The starting design was a 78-residue minibinder with three helices, set against the MazG nucleotide pyrophosphohydrolase from Mahella.

Target: MHLNWNAMRDEVNDLLDTKGFKESLNNKWQLAALLHTEVVELQLADNTDEEELELADLFIRALNLVIANDMDLSQCDFSDTSWMTLLKQNRDFRAVDCLNYAIVQYTEAIKKHKGLTEENHSIIMILQALIQYADILGLDINHIFRRKMDINWGRPYRYGTGMEEPAYS

Starting binder: NELAERAAEEVQRRLERGETISPAEPVSLAIAAFAAKNRGDDEDGFDEDVSDEAFADLFDEALNMTPEELQEFLLSLS

A model of the two together, with the target as the first chain:
């Protein structure tokens, strides 16, 4: 599976700008909370179609973190996956467990003010866990990304939340 | 809160089967359920009356929850 990381990041950035979500990148606690929501929805998905959409949502939310931290993924090292090998030794291991672990590492980095190096490391871990999840299911991340992005592009400004400015403000 | 209810059912099911729950999983379940209760319709937003300190406190609490405490917490949000 070949991923053009920076092209996908750039499209997500354009989506955020067009749909009015760029300011949402300023609150990293909210970004972390949304990742936890998406991984739980992935874990609880009732069918394969729902699972694919939740995985794509989680992938897109991980790219929000990449954008927030101004990461150049072409300069990042994805080669060290040893942390997932250790988790796979657990008796009741599920692929979602790697995602839970990595998202908790990101949340801990934010909570403890560990800095961008530790934040970026955990973001790489999230992306590695997403690739593994897709591989286990035999899914092409390029296809599920395209599918979910097409849905998101079709949605109204702020996804229809009614957050338009008043006419007289 | 449908997410909290579904999460509580999953914890119940795991307990009935004797399955282990990984240390990170209670954190994600608790935070997701709490965020879902306070989340508006905005995909990337939260109600402004929920502070970063509230999320940080929940993170610390969830790290120490037993599966039974986690289930009780999730039901309290449902």
């Amino acid at each position: 599976m070949h991923l053009n990381w920076n092209a996908m990041r750039d499209e997500v950035n354009d989506l955020l700008d067009t749909k009015g979500f760029k300011e949402s990148l300023n609150n990293k606690w909210q970004l972390a909370a949304l990742l936890h929501t998406e991984v739980v929805e992935l874990q609880l998905a009732d069918n394969t179609d729902e699972e694919e959409l939740e995985l794509a949502d989680l992938f897109i939310r991980a790219l929000n973190l990449v954008i927030a931290n101004d990461m150049d993924l072409s300069q990042c090292d994805f080669s060290d996956t040893s942390w997932m090998t250790l988790l796979k030794q657990n008796r009741d291991f599920r692929a979602v467990d790697c995602l839970n672990y990595a998202i908790v590492q990101y949340t801990e980095a934010i909570k403890k003010h560990k800095g961008l190096t530790e934040e970026n490391h955990s973001i790489i871990m999230i992306l590695q866990a997403l690739i593994q999840y897709a591989d286990i299911l035999g899914l092409d991340i390029n296809h599920i990304f395209r599918r979910k992005m097409d849905i998101n592009w079709g949605r109204p400004y702020r996804y229809g939340t009614g957050m338009e400015e008043p006419a007289y403000s | 809160n449908e997410l909290a209810e579904r999460a509580a059912e999953e914890v119940q099911r795991r307990l009935e089967r004797g399955e282990t729950i990984s240390p990170a999983e209670p954190v994600s379940l608790a935070i997701a359920a709490f965020a879902a209760k306070n989340r508006g319709d905005d995909e990337d937003g939260f109600d402004e009356d929920v502070s970063d300190e509230a999320f940080a406190d929940l993170f610390d609490e969830a790290l120490n929850m037993t599966p039974e405490e986690l289930q009780e917490f999730l039901l309290s949000l449902s």

Its second helix lay across target A33, H36, T37, V40 and V104. The first rested on target V40 and L44, and the third on target W29 and the stretch from V104 to K111. A short loop met target R91 and D92, while a longer, acidic one reached toward target R61 and R155.

All structures and binding effects here were computed, and none was measured. Edits refer to the binder, and each variant was compared with the parent, the best design up to that point.

## S28L+D52F+A56W

Binder S28 hydrogen-bonded to target H36, while D52 and A56 rested on target W29, with A56 also reaching K111. Predicted affinity after S28L+D52F+A56W turned out far lower. No reliable pose emerged, so the new contacts could not be read. The larger side chains may have crowded the interface, and leucine could not supply serine's hydrogen bond.

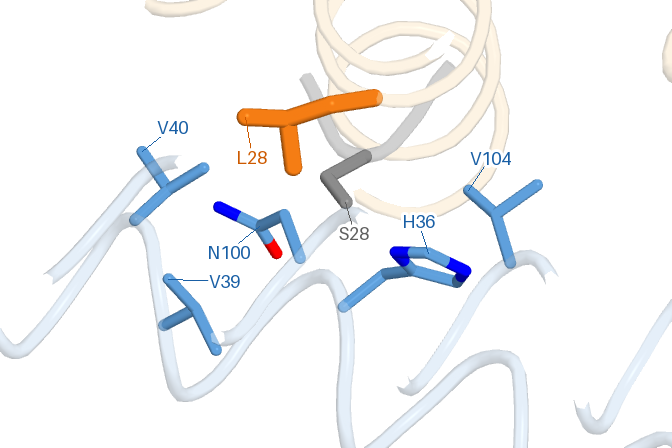
S28L near target H36, V40 and N100, with the old side chain gray, the new one orange and target residues blue. In every panel, a dashed line is a polar contact in that particular model; a bond that most other predictions lack is treated as absent in the text.

## L29A+F59W+D60Q

Binder L29 covered target V40, F59 lay along target V104, T107, E108 and K111, and D60 formed a salt bridge with that lysine. Introducing L29A+F59W+D60Q lowered predicted affinity. The tryptophan kept the old contacts and added target W29, but the alanine and glutamine only grazed their partners. The lost packing and charge pair may have outweighed the larger ring.

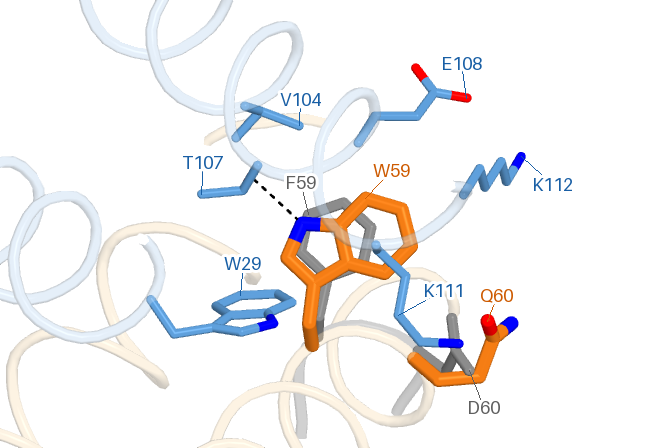
F59W and D60Q beside target W29, V104, E108 and K111.

## L3N+R14E+A56Y

Binder L3 touched target V40, R14 sat near the similarly charged target R94, and A56 met target W29 and K111. L3N+R14E+A56Y appeared strongly detrimental to predicted binding. The glutamate paired with target R94 and the tyrosine added target I110, but the asparagine left V40, and binder G18 lost its backbone hydrogen bond to target R91. Bulk at position 56 may have shifted the binder, though no edit was isolated.

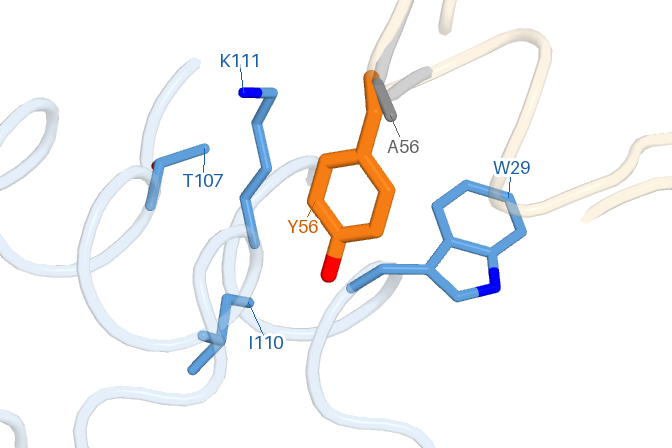
A56Y among target W29, T107, I110 and K111.

## E10H

Binder E10 leaned on target L44. Computed affinity following E10H came out higher, and this became the parent. Histidine kept that contact, while binder F46 left target A33. The contacts did not explain the gain, though a mostly uncharged ring might suit a leucine neighbor better than a carboxylate does.

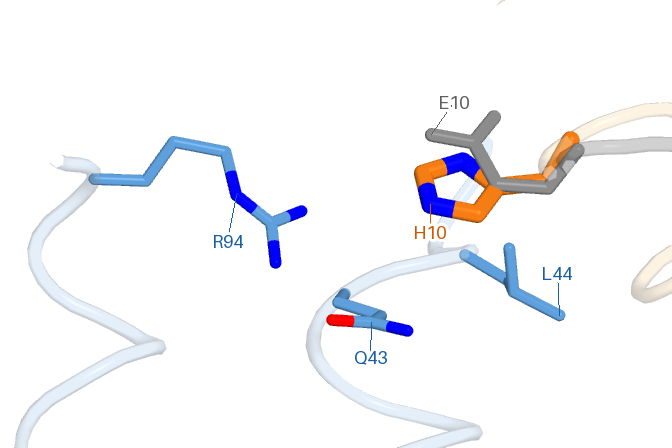
E10H near target Q43, L44 and R94.

## R6K

Binder R6 lay against target L44 and hydrogen-bonded to its backbone. Introducing R6K left predicted affinity about the same, and the edit was not kept. Lysine did both jobs and paired with target D46, while binder D44 lost a salt bridge to target R155. Either long, positive side chain seemed to serve.

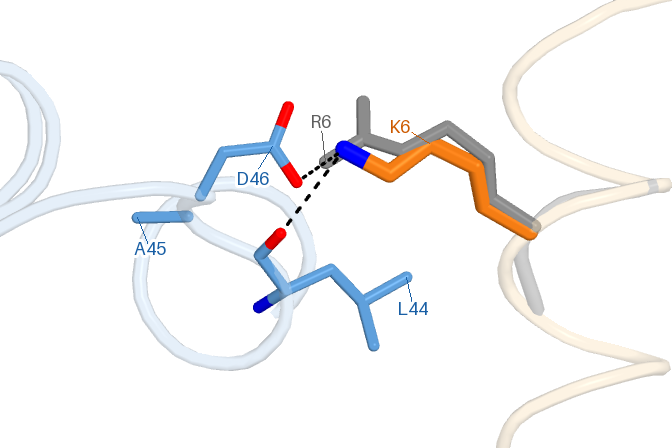
R6K beside target L44, A45 and D46.

## R14K+G45D+F46L

Binder R14 touched target R94, G45 made only glancing contacts, and F46 nestled among target L16, F21, S24 and L34. R14K+G45D+F46L appeared detrimental to binding in the model. Lysine remained near the positive target R94, aspartate found no firm partner, and leucine held only target F21 and L34. Binder residues 18–20 also lost their hold on target R91 and D92. Reduced hydrophobic coverage was one plausible cause.

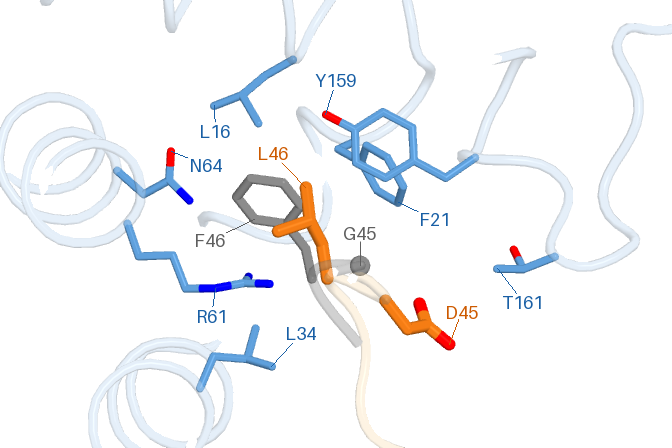
F46L and G45D near target L16, F21, L34 and R61.

## D52N

Binder D52 hydrogen-bonded to target N27 and rested on W29. Predicted affinity following D52N was essentially unchanged, so the parent stayed. Asparagine preserved both interactions, suggesting that the negative charge was dispensable.

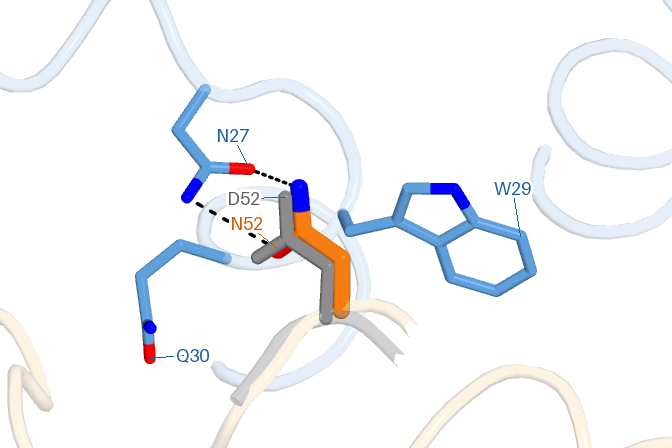
D52N beside target N27, W29 and Q30.

## A7I+F46L+D60A

Binder A7 brushed target L44, F46 occupied the patch around target F21 and L34, and D60 paired with target K111. Introducing A7I+F46L+D60A sharply lowered predicted affinity. Isoleucine reached target V40, but leucine merely skimmed L34, the salt bridge vanished, and the short loop again lost target R91 and D92. Several supports had gone together, so the blame could not be divided.

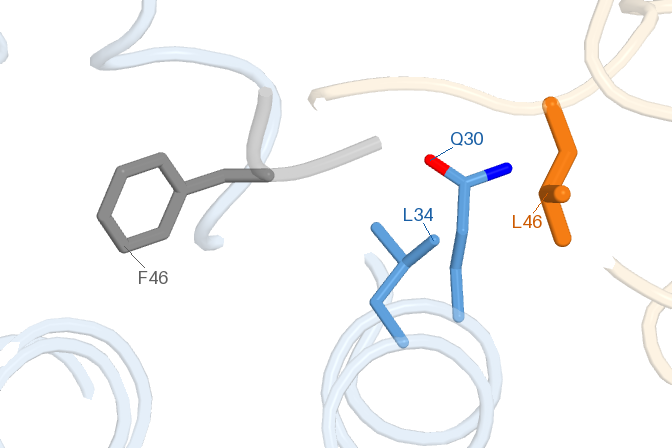
F46L near target Q30 and L34, with the old binder laid onto the new pose.

## D42G

In the parent, binder D42 had no lasting contact with the target. D42G appeared inconsequential for predicted binding and was set aside. Glycine found no partner either, which probably explained the indifference.

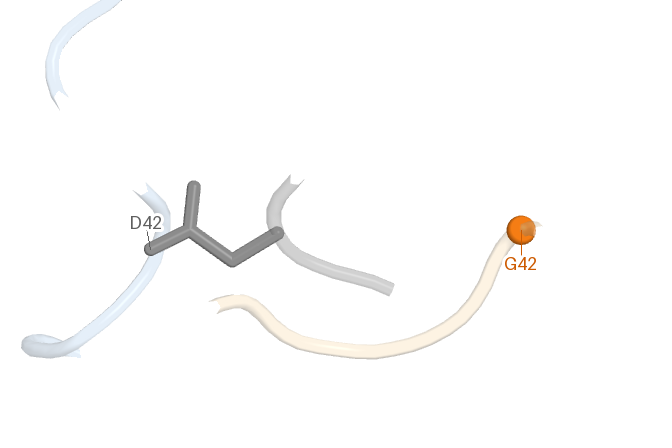
D42G, with the old binder laid onto the new pose and no target residue near enough to draw.

## A24L+A32V+E48D

Binder A24 fitted against target N100 and V104, A32 met target T37 and V40, and E48 grazed target Q30. Modelled affinity after A24L+A32V+E48D was much lower. Valine kept its neighbors, but leucine contacted target Y101 instead, and aspartate touched nothing consistently. The short loop's contacts with target R91 and D92 disappeared. Enlarging the alanines may have kept the second helix from seating closely.

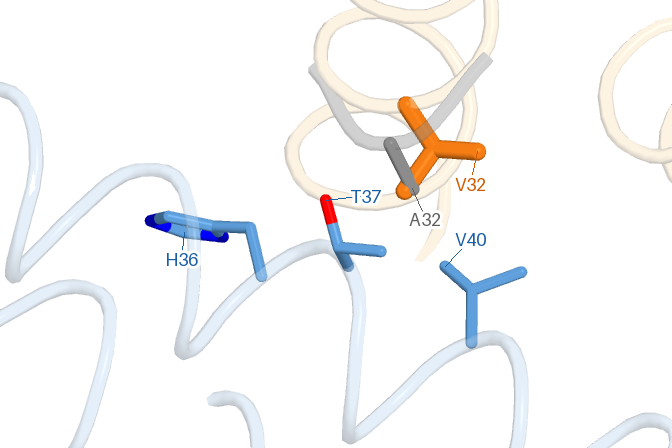
A32V against target H36, T37 and V40.

## E43P+D44Y

Binder E43 brushed target R61. Binder D44 made a backbone hydrogen bond to that arginine and salt bridges to target K148 and R155, but also sat near the acidic target E38 and D57. Introducing E43P+D44Y raised predicted affinity, giving a new parent.

Proline settled against target F21 and Y159 and took over the backbone bond to R61. Tyrosine lay on target L16, F21 and S24 and hydrogen-bonded to N64. The loop had apparently profited from exchanging mixed electrostatics for hydrophobic packing.

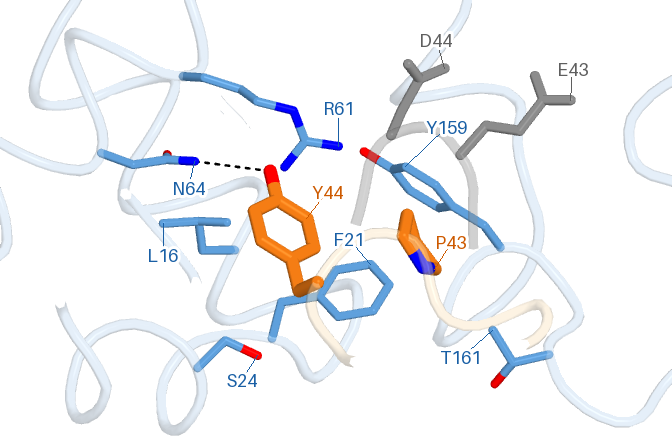
E43P and D44Y near target L16, F21, N64 and Y159, with the old binder laid onto the new pose.

## D42G+G45D+D52N

Binder D42 now paired with target R158, G45 skimmed target Q30, and D52 still met target N27 and W29. D42G+G45D+D52N appeared beneficial to predicted binding, and all three edits were carried forward.

The salt bridge to target R158 passed to binder D45, N52 kept the old contacts, and binder Y44 gained packing against target N64. D42G and D52N had each been neutral on an earlier parent, while G45D had belonged to a losing variant. Relocating the charge may have suited the remodelled loop, but no single edit could be credited.

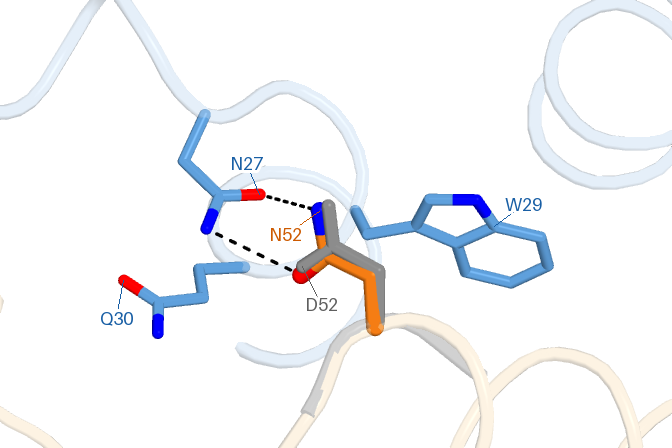
D52N next to target N27, W29 and Q30.

## A32L+D41Q+F55W

Binder A32 faced target T37 and V40, D41 touched target T161, and F55 covered target W29 and A33. Predicted affinity following A32L+D41Q+F55W fell steeply. Each replacement kept its partners, yet binder L3 lost target V40, T20 lost its backbone bond to target D92, and A24 lost target V104. The added bulk may have pried the surfaces apart.

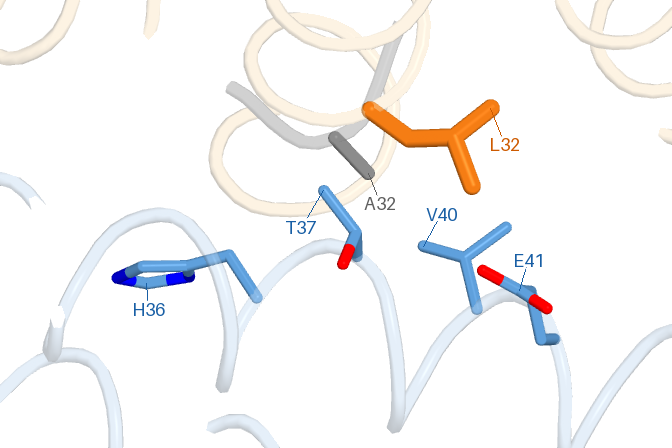
A32L beside target H36, T37, V40 and E41.

## Y44V

Binder Y44 spanned target L16, F21 and S24 and hydrogen-bonded to N64. Introducing Y44V lowered computed affinity. Valine made only faint contacts around target L34 and R61, and neighboring binder P43 lost target F21. New hydrogen bonds from binder V50 and N52 to target Q30 did not compensate. This lone edit suggested that tyrosine's reach, its hydroxyl, or both mattered.

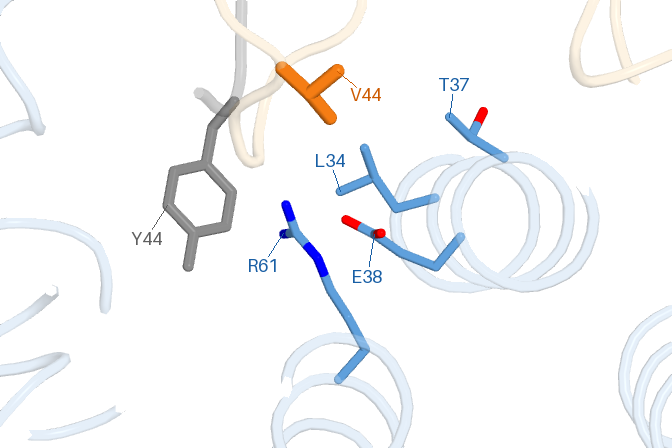
Y44V near target L34, T37, E38 and R61, with the old binder laid onto the new pose.

## L3G+F59R

Binder L3 touched target V40 and E41, and F59 lay along target V104, T107, E108 and K111. L3G+F59R appeared to matter little for predicted binding and was not adopted. Glycine gave up its contacts, while arginine reached target W29, hydrogen-bonded to T107 and the V104 backbone, and paired with E108. Both positions may have been tolerant, or a gain may have masked a loss.

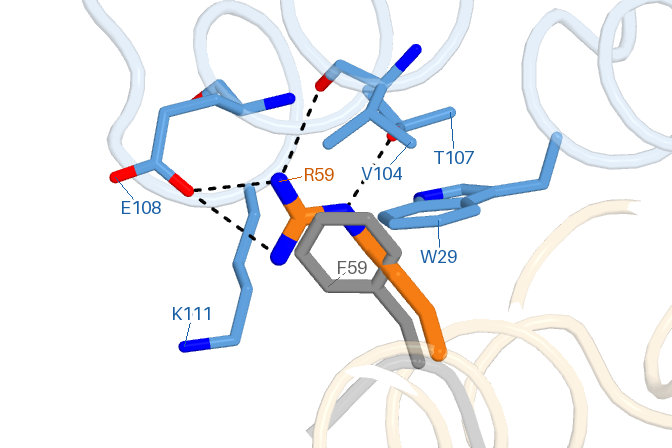
F59R among target W29, V104, T107, E108 and K111.

## E48D

Binder E48 had no stable partner on the target. Predicted affinity after E48D stayed about level, and the parent was retained. Aspartate also made no lasting contact, as expected for a position outside the interface.

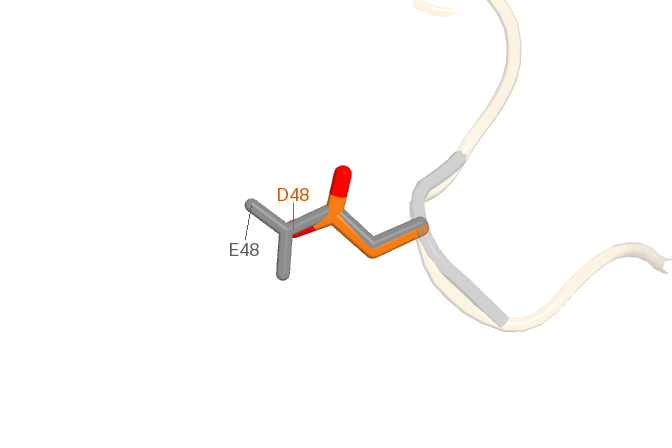
E48D, with no target residue close enough to show.

## G42D+P43E

Binder G42 grazed target T161, while P43 sat against target F21 and Y159. Introducing G42D+P43E, which restored the starting residues, reduced predicted affinity. Aspartate added little. Glutamate kept the backbone bond to target R61 and paired with R155, but gave up the aromatic contacts, and binder Y44 lost target S24. Proline's packing and rigidity were probably worth more than the salt bridge, though the edits were not separated.

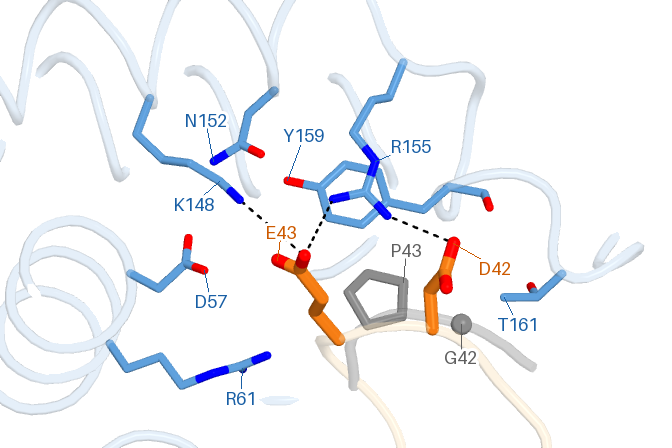
P43E and G42D near target R61, R155, Y159 and T161.

## What this target wants

The best design carried E10H+D42G+E43P+D44Y+G45D+D52N. It had a confidently modelled interface and was predicted to bind far better than the start.

Final binder: NELAERAAEHVQRRLERGETISPAEPVSLAIAAFAAKNRGDGPYDFDEDVSNEAFADLFDEALNMTPEELQEFLLSLS

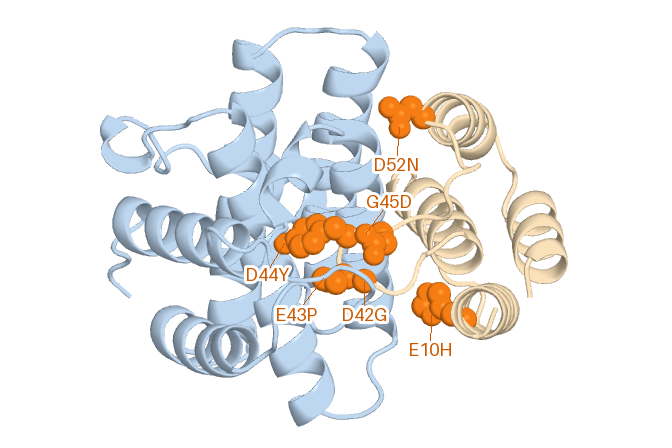
The final complex, with the target pale blue, the binder pale orange and side chains changed from the start as orange spheres.

The predictions favored a closely seated second helix, with small binder residues at 24, 28 and 32 and leucine at 29 against target V40. Variants that enlarged those small residues, or A56, all fared far worse, though always with other edits present.

In the long loop, they favored binder P43 and Y44 on the patch around target F21, F46 against target L34, and G42 with an acidic D45 facing target R158. Tyrosine at 44 had the most direct support, along with histidine at 10 on the first helix.

On the third helix, the best design kept binder F55 on target W29, F59 along target V104 to K111, and D60 paired with K111. Binder positions 6, 48 and 52 accepted conservative swaps.

The predictions argued against crowding the helical face, shrinking the loop's aromatics, or trading its packing for a salt bridge. Many losing variants also broke the backbone hydrogen bonds from binder G18 and T20 to target R91 and D92, so these looked worth preserving.